# Side-chain replacements in a minibinder for a MaoC-like protein

The target is a bacterial MaoC-like domain-containing protein.

Target sequence: MKTPSFDSLKVGEEIPALITPPVTRHTLALYCGASGDHNPIHVDIDFAKSSGLDDVIAHGMLSTGYLARMITNWVPQSTLRSWKNRFTAMTHIGDIVTCTGKITEKFEEGGEKLVRLELQTNTPQAQTIIAEAVVALE

Starting binder sequence: GKKEFSIKLPKGFLANKDNEDPGPFKSKEDAEKRLKENEKHFSKKERKKLEKAIERMGKSGIFDDPEYQDIAFAILLAVLSGYNF

In silico complex, binder last:
Amino acid sequence: MKTPSFDSLKVGEEIPALITPPVTRHTLALYCGASGDHNPIHVDIDFAKSSGLDDVIAHGMLSTGYLARMITNWVPQSTLRSWKNRFTAMTHIGDIVTCTGKITEKFEEGGEKLVRLELQTNTPQAQTIIAEAVVALE
Amino acid sequence: GKKEFSIKLPKGFLANKDNEDPGPFKSKEDAEKRLKENEKHFSKKERKKLEKAIERMGKSGIFDDPEYQDIAFAILLAVLSGYNF
Repeated sequence: MKTPSFDSLKVGEEIPALITPPVTRHTLALYCGASGDHNPIHVDIDFAKSSGLDDVIAHGMLSTGYLARMITNWVPQSTLRSWKNRFTAMTHIGDIVTCTGKITEKFEEGGEKLVRLELQTNTPQAQTIIAEAVVALE
Repeated sequence: GKKEFSIKLPKGFLANKDNEDPGPFKSKEDAEKRLKENEKHFSKKERKKLEKAIERMGKSGIFDDPEYQDIAFAILLAVLSGYNF
């Protein structure tokens, strides 16, 4: 896929979605080490159950990683100018995370042509992230 | 952790001299190279945080599997934003 030009894009247009494999405890173990987020809720099943959960839950930032992949599959990483991210629900073991994005604004600022995106992740149970990104395109 | 974070990035963030859009981080060494080539965008304090994050990611093995390489970028965004895991 070629990087789209600024002029080729329309407000309201959806960017290509990303659907993840199911979240596994193995992925969380790797992410725990990589991120430095060692909260036992993500890795200790006994702790998670004592907290009222059925199993460990994923780090919220794991799904931010999936959103970043959706963006970099669509446009170059170097085009990114801003990112805002709100975590709205938990992602559970076995969940498939669906990443989607929509163009909400096209504008020019500082000599750059900018595209604003509304991004989200969803699991079958809930929306888990609401995010906004701005990318600079030619 | 916090419920939200926000960050603004400079033009050309994490590009490198040989390729303006090198794609996902392919290794610890690739991430280190990109950080060094972009160090002018970061304070000394920010650079130390990114260096520590890249070292931790290298030790974790996350760079060994292409499936996880894009996640490294999101970790660096979180570190720069001051997000507390």

All structures and binding effects here are computational predictions, with no experimental measurements behind them.

## 1. Gly12→Asn/Ala15→Thr/Tyr68→His

Predicted affinity decreases, so the starting binder remains the working design. His68, in a binder loop, preserves tyrosine's hydrogen bond to target Thr27 and its packing on Leu30, but no longer packs against Thr27. Thr15 gains contact with target Ser78, while Asn12 stays peripheral. The smaller ring may cover the target helix less well.

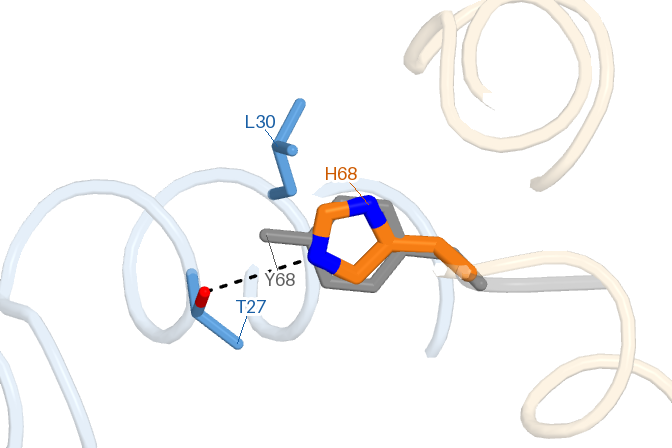
Tyr68→His beside target Thr27 and Leu30, with the old side chain gray, the new one orange and target residues blue. Only one of the repeated predictions is pictured each time, with dashes for its possible hydrogen bonds; the text goes by what most predictions agree on, which may be fewer bonds.

## 2. Ile7→Val/Leu77→Phe/Asn84→His

This variant ranks higher and becomes the working design. On the binder's third helix, Leu77 touched target Leu80 and Trp83; Phe77 also reaches Thr64 and Ala68. Val7 keeps the binder strand's backbone hydrogen bond to target Trp83 and now packs against it, while His84 makes no lasting contact. Fuller coverage of this largely nonpolar patch plausibly helps.

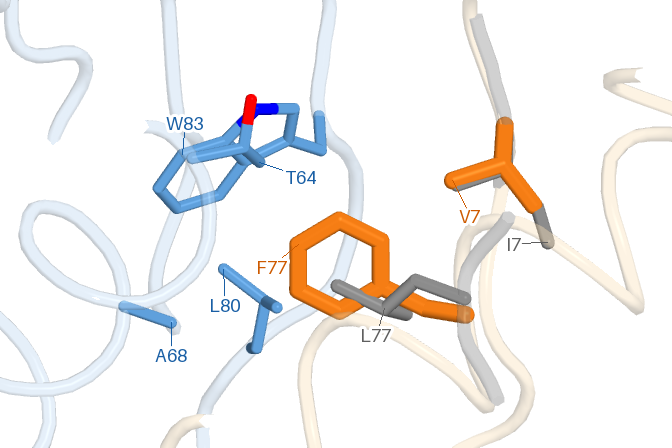
Leu77→Phe and Ile7→Val with target Thr64, Ala68, Leu80 and Trp83.

## 3. Leu9→Lys/Gly23→Ile/Phe25→Asp

The modelled interaction gets much weaker. On the binder strand, Lys9 retains the backbone bond to target Arg81 but loses leucine's packing on Leu80. It also brings a positive charge near that arginine, a likely liability. The binder's loop residues Ile23 and Asp25 offer little or no contact in return.

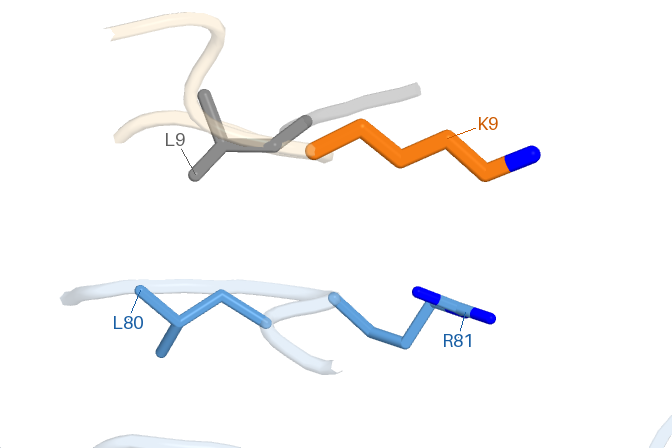
Leu9→Lys next to target Leu80 and Arg81.

## 4. Ala74→Arg/Phe77→Pro/Phe85→Trp

Predicted affinity falls sharply. Pro77 gives up all of phenylalanine's target contacts and may distort the binder's third helix. Arg74 leaves target Thr64 for a stretch from Gly65 to Thr72, hydrogen-bonding to the latter. At the binder's tail, Trp85 trades packing on target Ser35, Asp37 and Met61 for Phe87 and a backbone bond to Met61. These new contacts apparently cannot offset the losses.

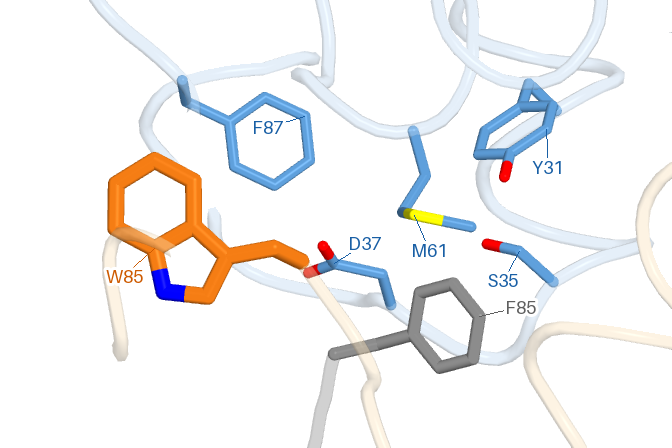
Phe85→Trp among target Tyr31, Ser35, Asp37, Met61 and Phe87.

## 5. Lys3→Glu/Phe13→Ile/Arg56→Glu

The variant ranks far lower. From the binder's second helix, Arg56 hydrogen-bonded to the backbone of target Ala34 and Ser35, where a helix ends and exposed carbonyls can welcome a positive charge. Glu56 cannot donate such bonds and only grazes the site, probably the main cost. Glu3 keeps its backbone bond to target Phe87, and Ile13 gains contact with Gln77.

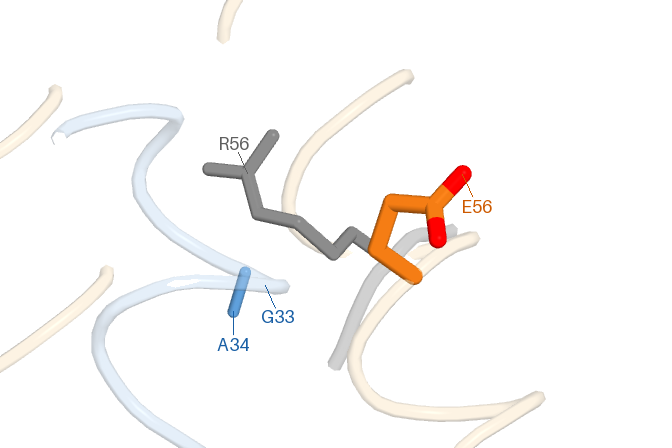
Arg56→Glu near target Gly33 and Ala34, with the old binder superimposed on the new pose.

## 6. Tyr68→Asp/Phe73→Pro/Phe77→Leu

A large drop in predicted affinity follows. Pro73 loses packing on target Thr72, Gln77 and Leu80, and Leu77 only brushes the target. Asp68 forfeits the hydrogen bond to target Thr27. Leucine packed well at binder position 77 in the starting design, so its retreat here may reflect proline disturbing the helix.

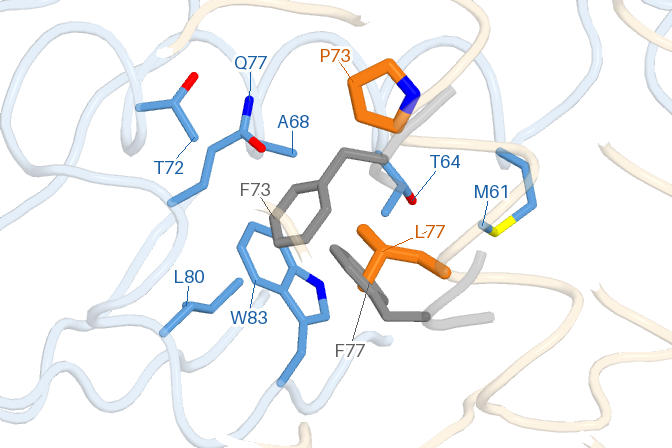
Phe77→Leu and Phe73→Pro facing target residues including Thr64, Thr72, Gln77, Leu80 and Trp83.

## 7. Ala15→Lys/Gly23→Lys/Ser60→Glu

The modelled interaction gets stronger, and all three replacements carry forward. Binder loop positions 15 and 23 were previously marginal. Now Lys15 packs on target Ser78, and Lys23 lies against Thr72 and hydrogen-bonds to its backbone. Glu60 touches target Gly33 and Ala34 just as serine did. The long lysines seem to extend the interface, although their contributions are not isolated.

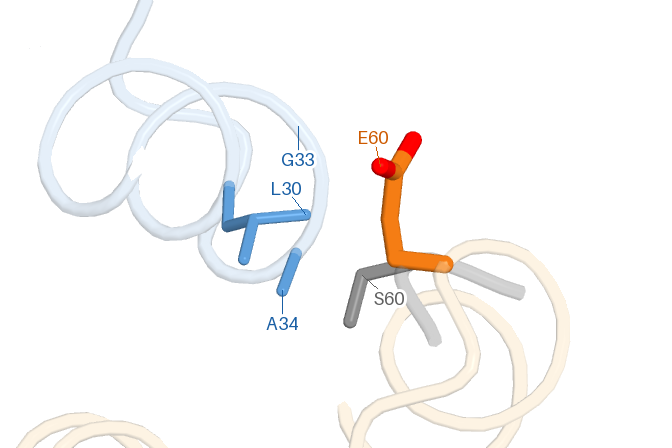
Ser60→Glu beside target Leu30, Gly33 and Ala34.

## 8. Lys3→Met/Ser6→Ile/Arg56→Gln

Predicted affinity decreases steeply, and the pose shifts. Shorter and uncharged, Gln56 keeps packing on target Ala34 but loses arginine's hydrogen bonds. The binder strand also rearranges: Met3 bonds to the backbone of target Asn85 instead of Phe87, Phe5 loses its own bond to Asn85, and Ile6 packs on Ser82. Either disruption could be responsible.

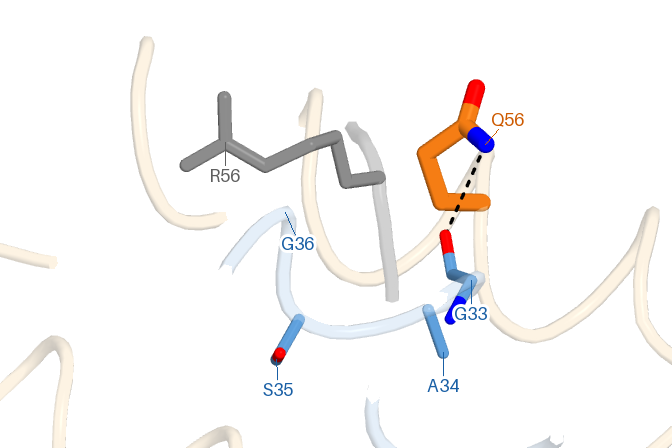
Arg56→Gln at target Gly33, Ala34, Ser35 and Gly36.

## 9. Phe5→Tyr/Glu60→Ala/Ile71→Leu

This combination ranks lower. Tyr5 and Ala60 reproduce their predecessors' contacts. The clearer change is on the binder's third helix, where Ile71 packed against target Thr27, Leu30 and Tyr31, but Leu71 meets Gly65 and Tyr66. Nearby, binder Ala74 loses target Tyr31 and Met61, suggesting that side-chain shape matters as well as hydrophobicity.

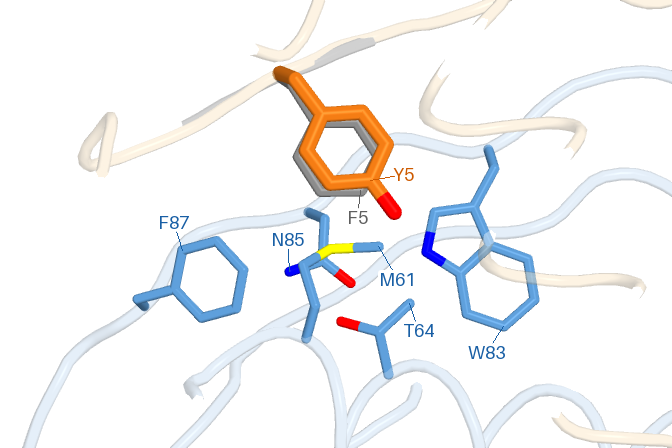
Phe5→Tyr among target Met61, Thr64, Trp83, Asn85 and Phe87.

## 10. Lys11→Asp/Asp70→Tyr/Phe85→His

The modelled interaction weakens greatly. Binder Asp70 formed a salt bridge with target Arg69; neutral Tyr70 cannot, and packs on Leu62 and Tyr66 instead. His85 loses firm contact with target Asp37. Asp11 swaps a salt bridge with target Glu112 for one with Arg81, relieving a like-charge pairing, but any benefit appears to be outweighed.

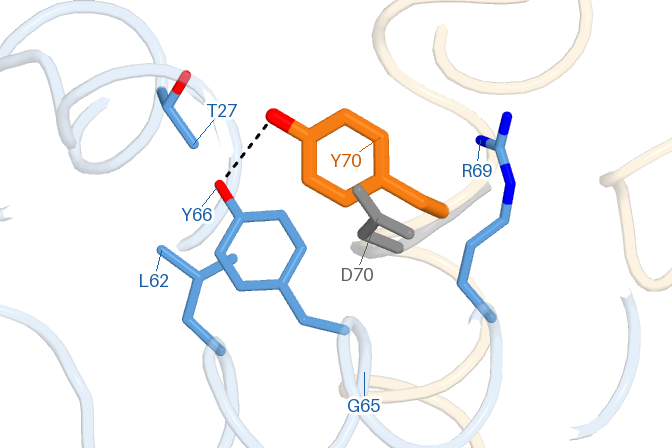
Asp70→Tyr with target Thr27, Leu62, Gly65, Tyr66 and Arg69.

## 11. Lys11→His/Arg34→Met/Ile71→Met

Predicted affinity is much lower. Flexible Met71 scarcely reaches target Thr27 and abandons Leu30 and Tyr31. His11 hydrogen-bonds to target Arg81 but loses the Glu112 salt bridge. On the binder's first helix, Met34 loses arginine's faint contact with target Gln77. The missing nonpolar packing and charge pair are both plausible causes.

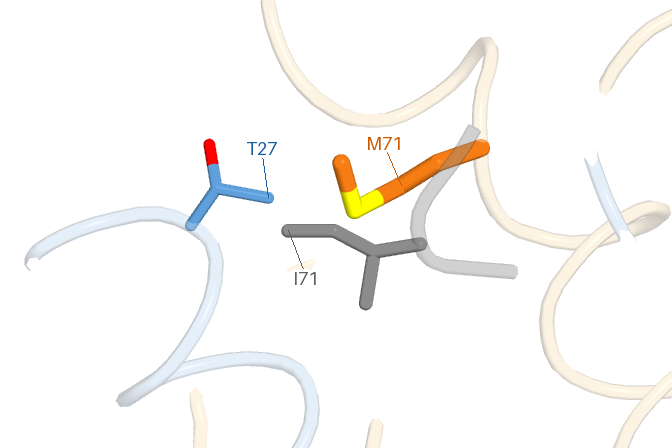
Ile71→Met near target Thr27, with the old binder overlaid on the new pose.

## 12. Val7→Ile/Phe77→Arg/Phe85→Tyr

The variant ranks far below the working design and yields no reliable pose, so its contacts cannot be interpreted. Binder Ile7 was accommodated in the starting design, and Tyr85 adds only a hydroxyl. Arg77 is the likeliest culprit, since it puts a charge where phenylalanine packed on target Thr64 and Trp83.

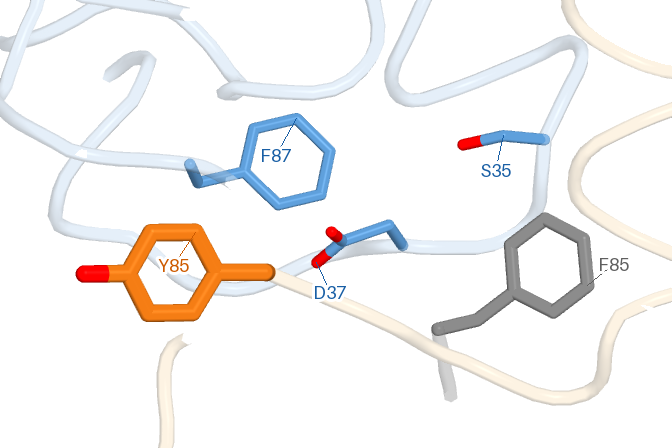
Phe85→Tyr near target Ser35, Asp37 and Phe87, with the variant placed on the earlier design's pose.

## 13. Arg56→Lys/Ile71→Phe/Ile75→Phe

Here the modelled interaction is far weaker. Lys56 keeps the positive charge but packs only on target Ala34, without arginine's backbone bonds. Phe71 retains target Tyr31 while exchanging Thr27 and Leu30 for Leu62, Gly65 and Tyr66; Phe75 keeps isoleucine's partners. Binder Ala74 loses target Tyr31 and Met61, so the bulky rings may be displacing the helix.

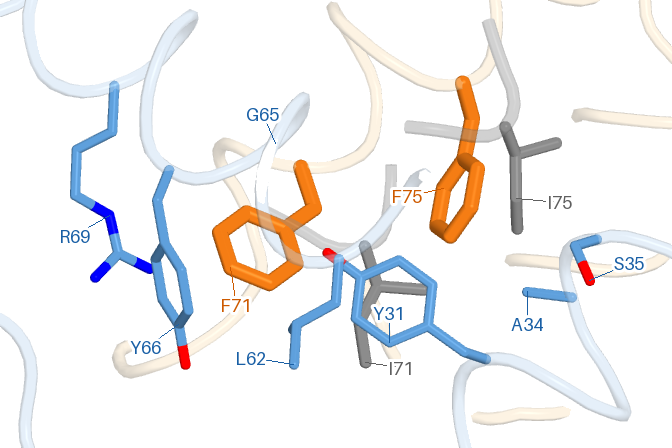
Ile71→Phe and Ile75→Phe against target residues including Tyr31, Ala34, Ser35, Leu62 and Tyr66.

## 14. Phe5→Ala/Asp21→Leu/Ile71→Leu

Predicted affinity drops heavily as the pose shifts. Ala5 keeps the backbone bond to target Asn85 but loses the ring's packing on Met61, Trp83, Asn85 and Phe87. Leu71 loses target Tyr31, while Leu21 finds new contacts around Asn73 and Trp74. Binder Leu9 also loses its backbone bond to target Arg81, suggesting that the ring helped anchor the strand.

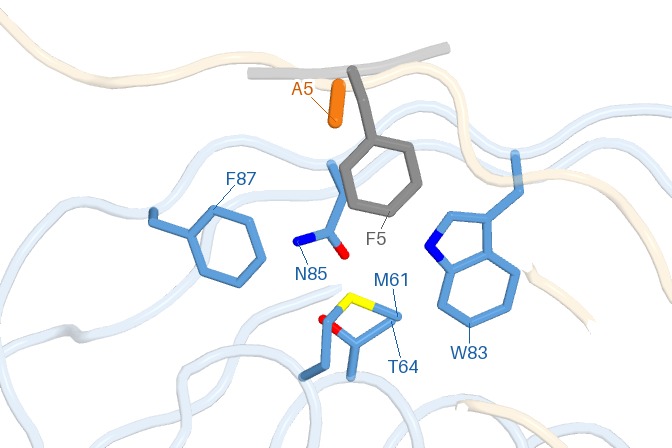
Phe5→Ala with target Met61, Thr64, Trp83, Asn85 and Phe87.

## 15. His41→Glu/Phe73→Tyr/Ile75→Val

Predicted affinity increases, making this the working design. Tyr73 preserves packing on target Ala68 and Thr72, adds Gly65, and hydrogen-bonds to Thr72 and Gln77. Binder Asn16 also gains a bond to that glutamine. Val75 retains target Tyr31, Ala34 and Ser35, and Glu41 stays off the interface. Tyrosine's hydroxyl, well suited to these polar neighbours, is the most apparent explanation.

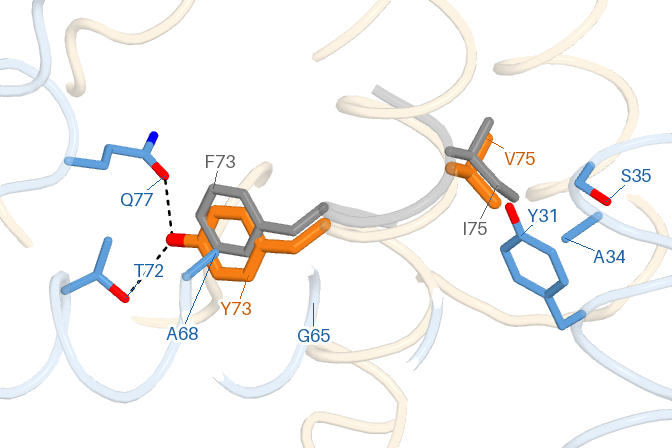
Phe73→Tyr and Ile75→Val with target Tyr31, Ala34, Ser35, Gly65, Ala68, Thr72 and Gln77.

## 16. Leu14→Phe/Arg56→Lys/Tyr73→Val

This variant ranks much lower. Val73 touches only target Gly65, losing tyrosine's hydrogen bonds, and binder Asn16 and Lys23 lose theirs to target Gln77 and Thr72. Lys56 again reaches only target Ala34, while Phe14 preserves leucine's contacts with Gln77. Lost reach at binder positions 56 and 73 probably explains the decline.

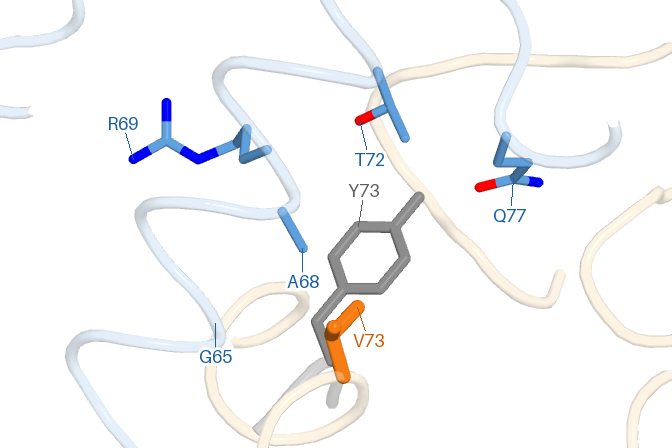
Tyr73→Val opposite target Gly65, Ala68, Arg69, Thr72 and Gln77.

## What the target wants from a binder

The best design is variant 15, which incorporates variants 2 and 7. It ranks far above the starting binder, and its predicted interface is confident.

Final binder sequence: GKKEFSVKLPKGFLKNKDNEDPKPFKSKEDAEKRLKENEKEFSKKERKKLEKAIERMGKEGIFDDPEYQDIAYAVLFAVLSGYHF

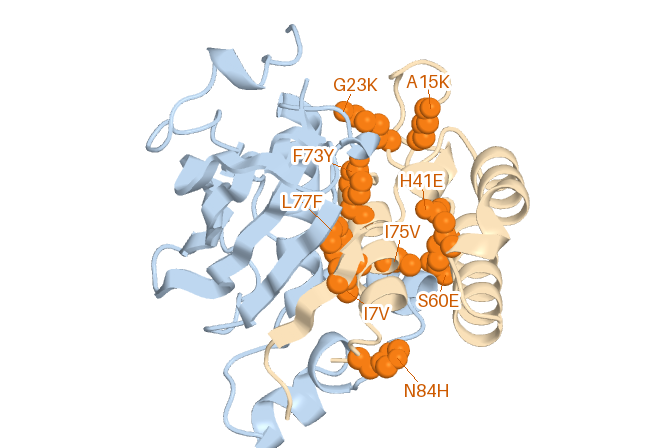
The final complex, with the target pale blue, the binder pale orange and side chains that differ from the start as orange spheres.

The predictions favor a binder strand and adjoining loop that pair, through positions 3, 5, 7 and 9, with the backbone of target Phe87, Asn85, Trp83 and Arg81. An aromatic ring at binder position 5 and leucine at 9 supply nonpolar packing.

On the binder's third helix, they favor Asp70 opposite target Arg69, branched Ile71 and Val75 around target Tyr31, and a small Ala74. Tyr73 combines packing with hydrogen bonds to target Thr72 and Gln77, while Phe77 covers target Thr64, Ala68 and Trp83.

Around the edges, the preferred binder residues are Lys15 by target Ser78, Lys23 by target Thr72, and Arg56 along target Gly33 to Gly36. That arginine's hydrogen bonds are absent from the final model, so its reach may matter as much as its bonding.

The predictions discourage proline in the third helix, charge at binder positions 9 and 77, small side chains at 5 and 73, and replacing Arg56, Ile71 or Phe85. Because replacements always came in groups, each of these preferences remains an inference.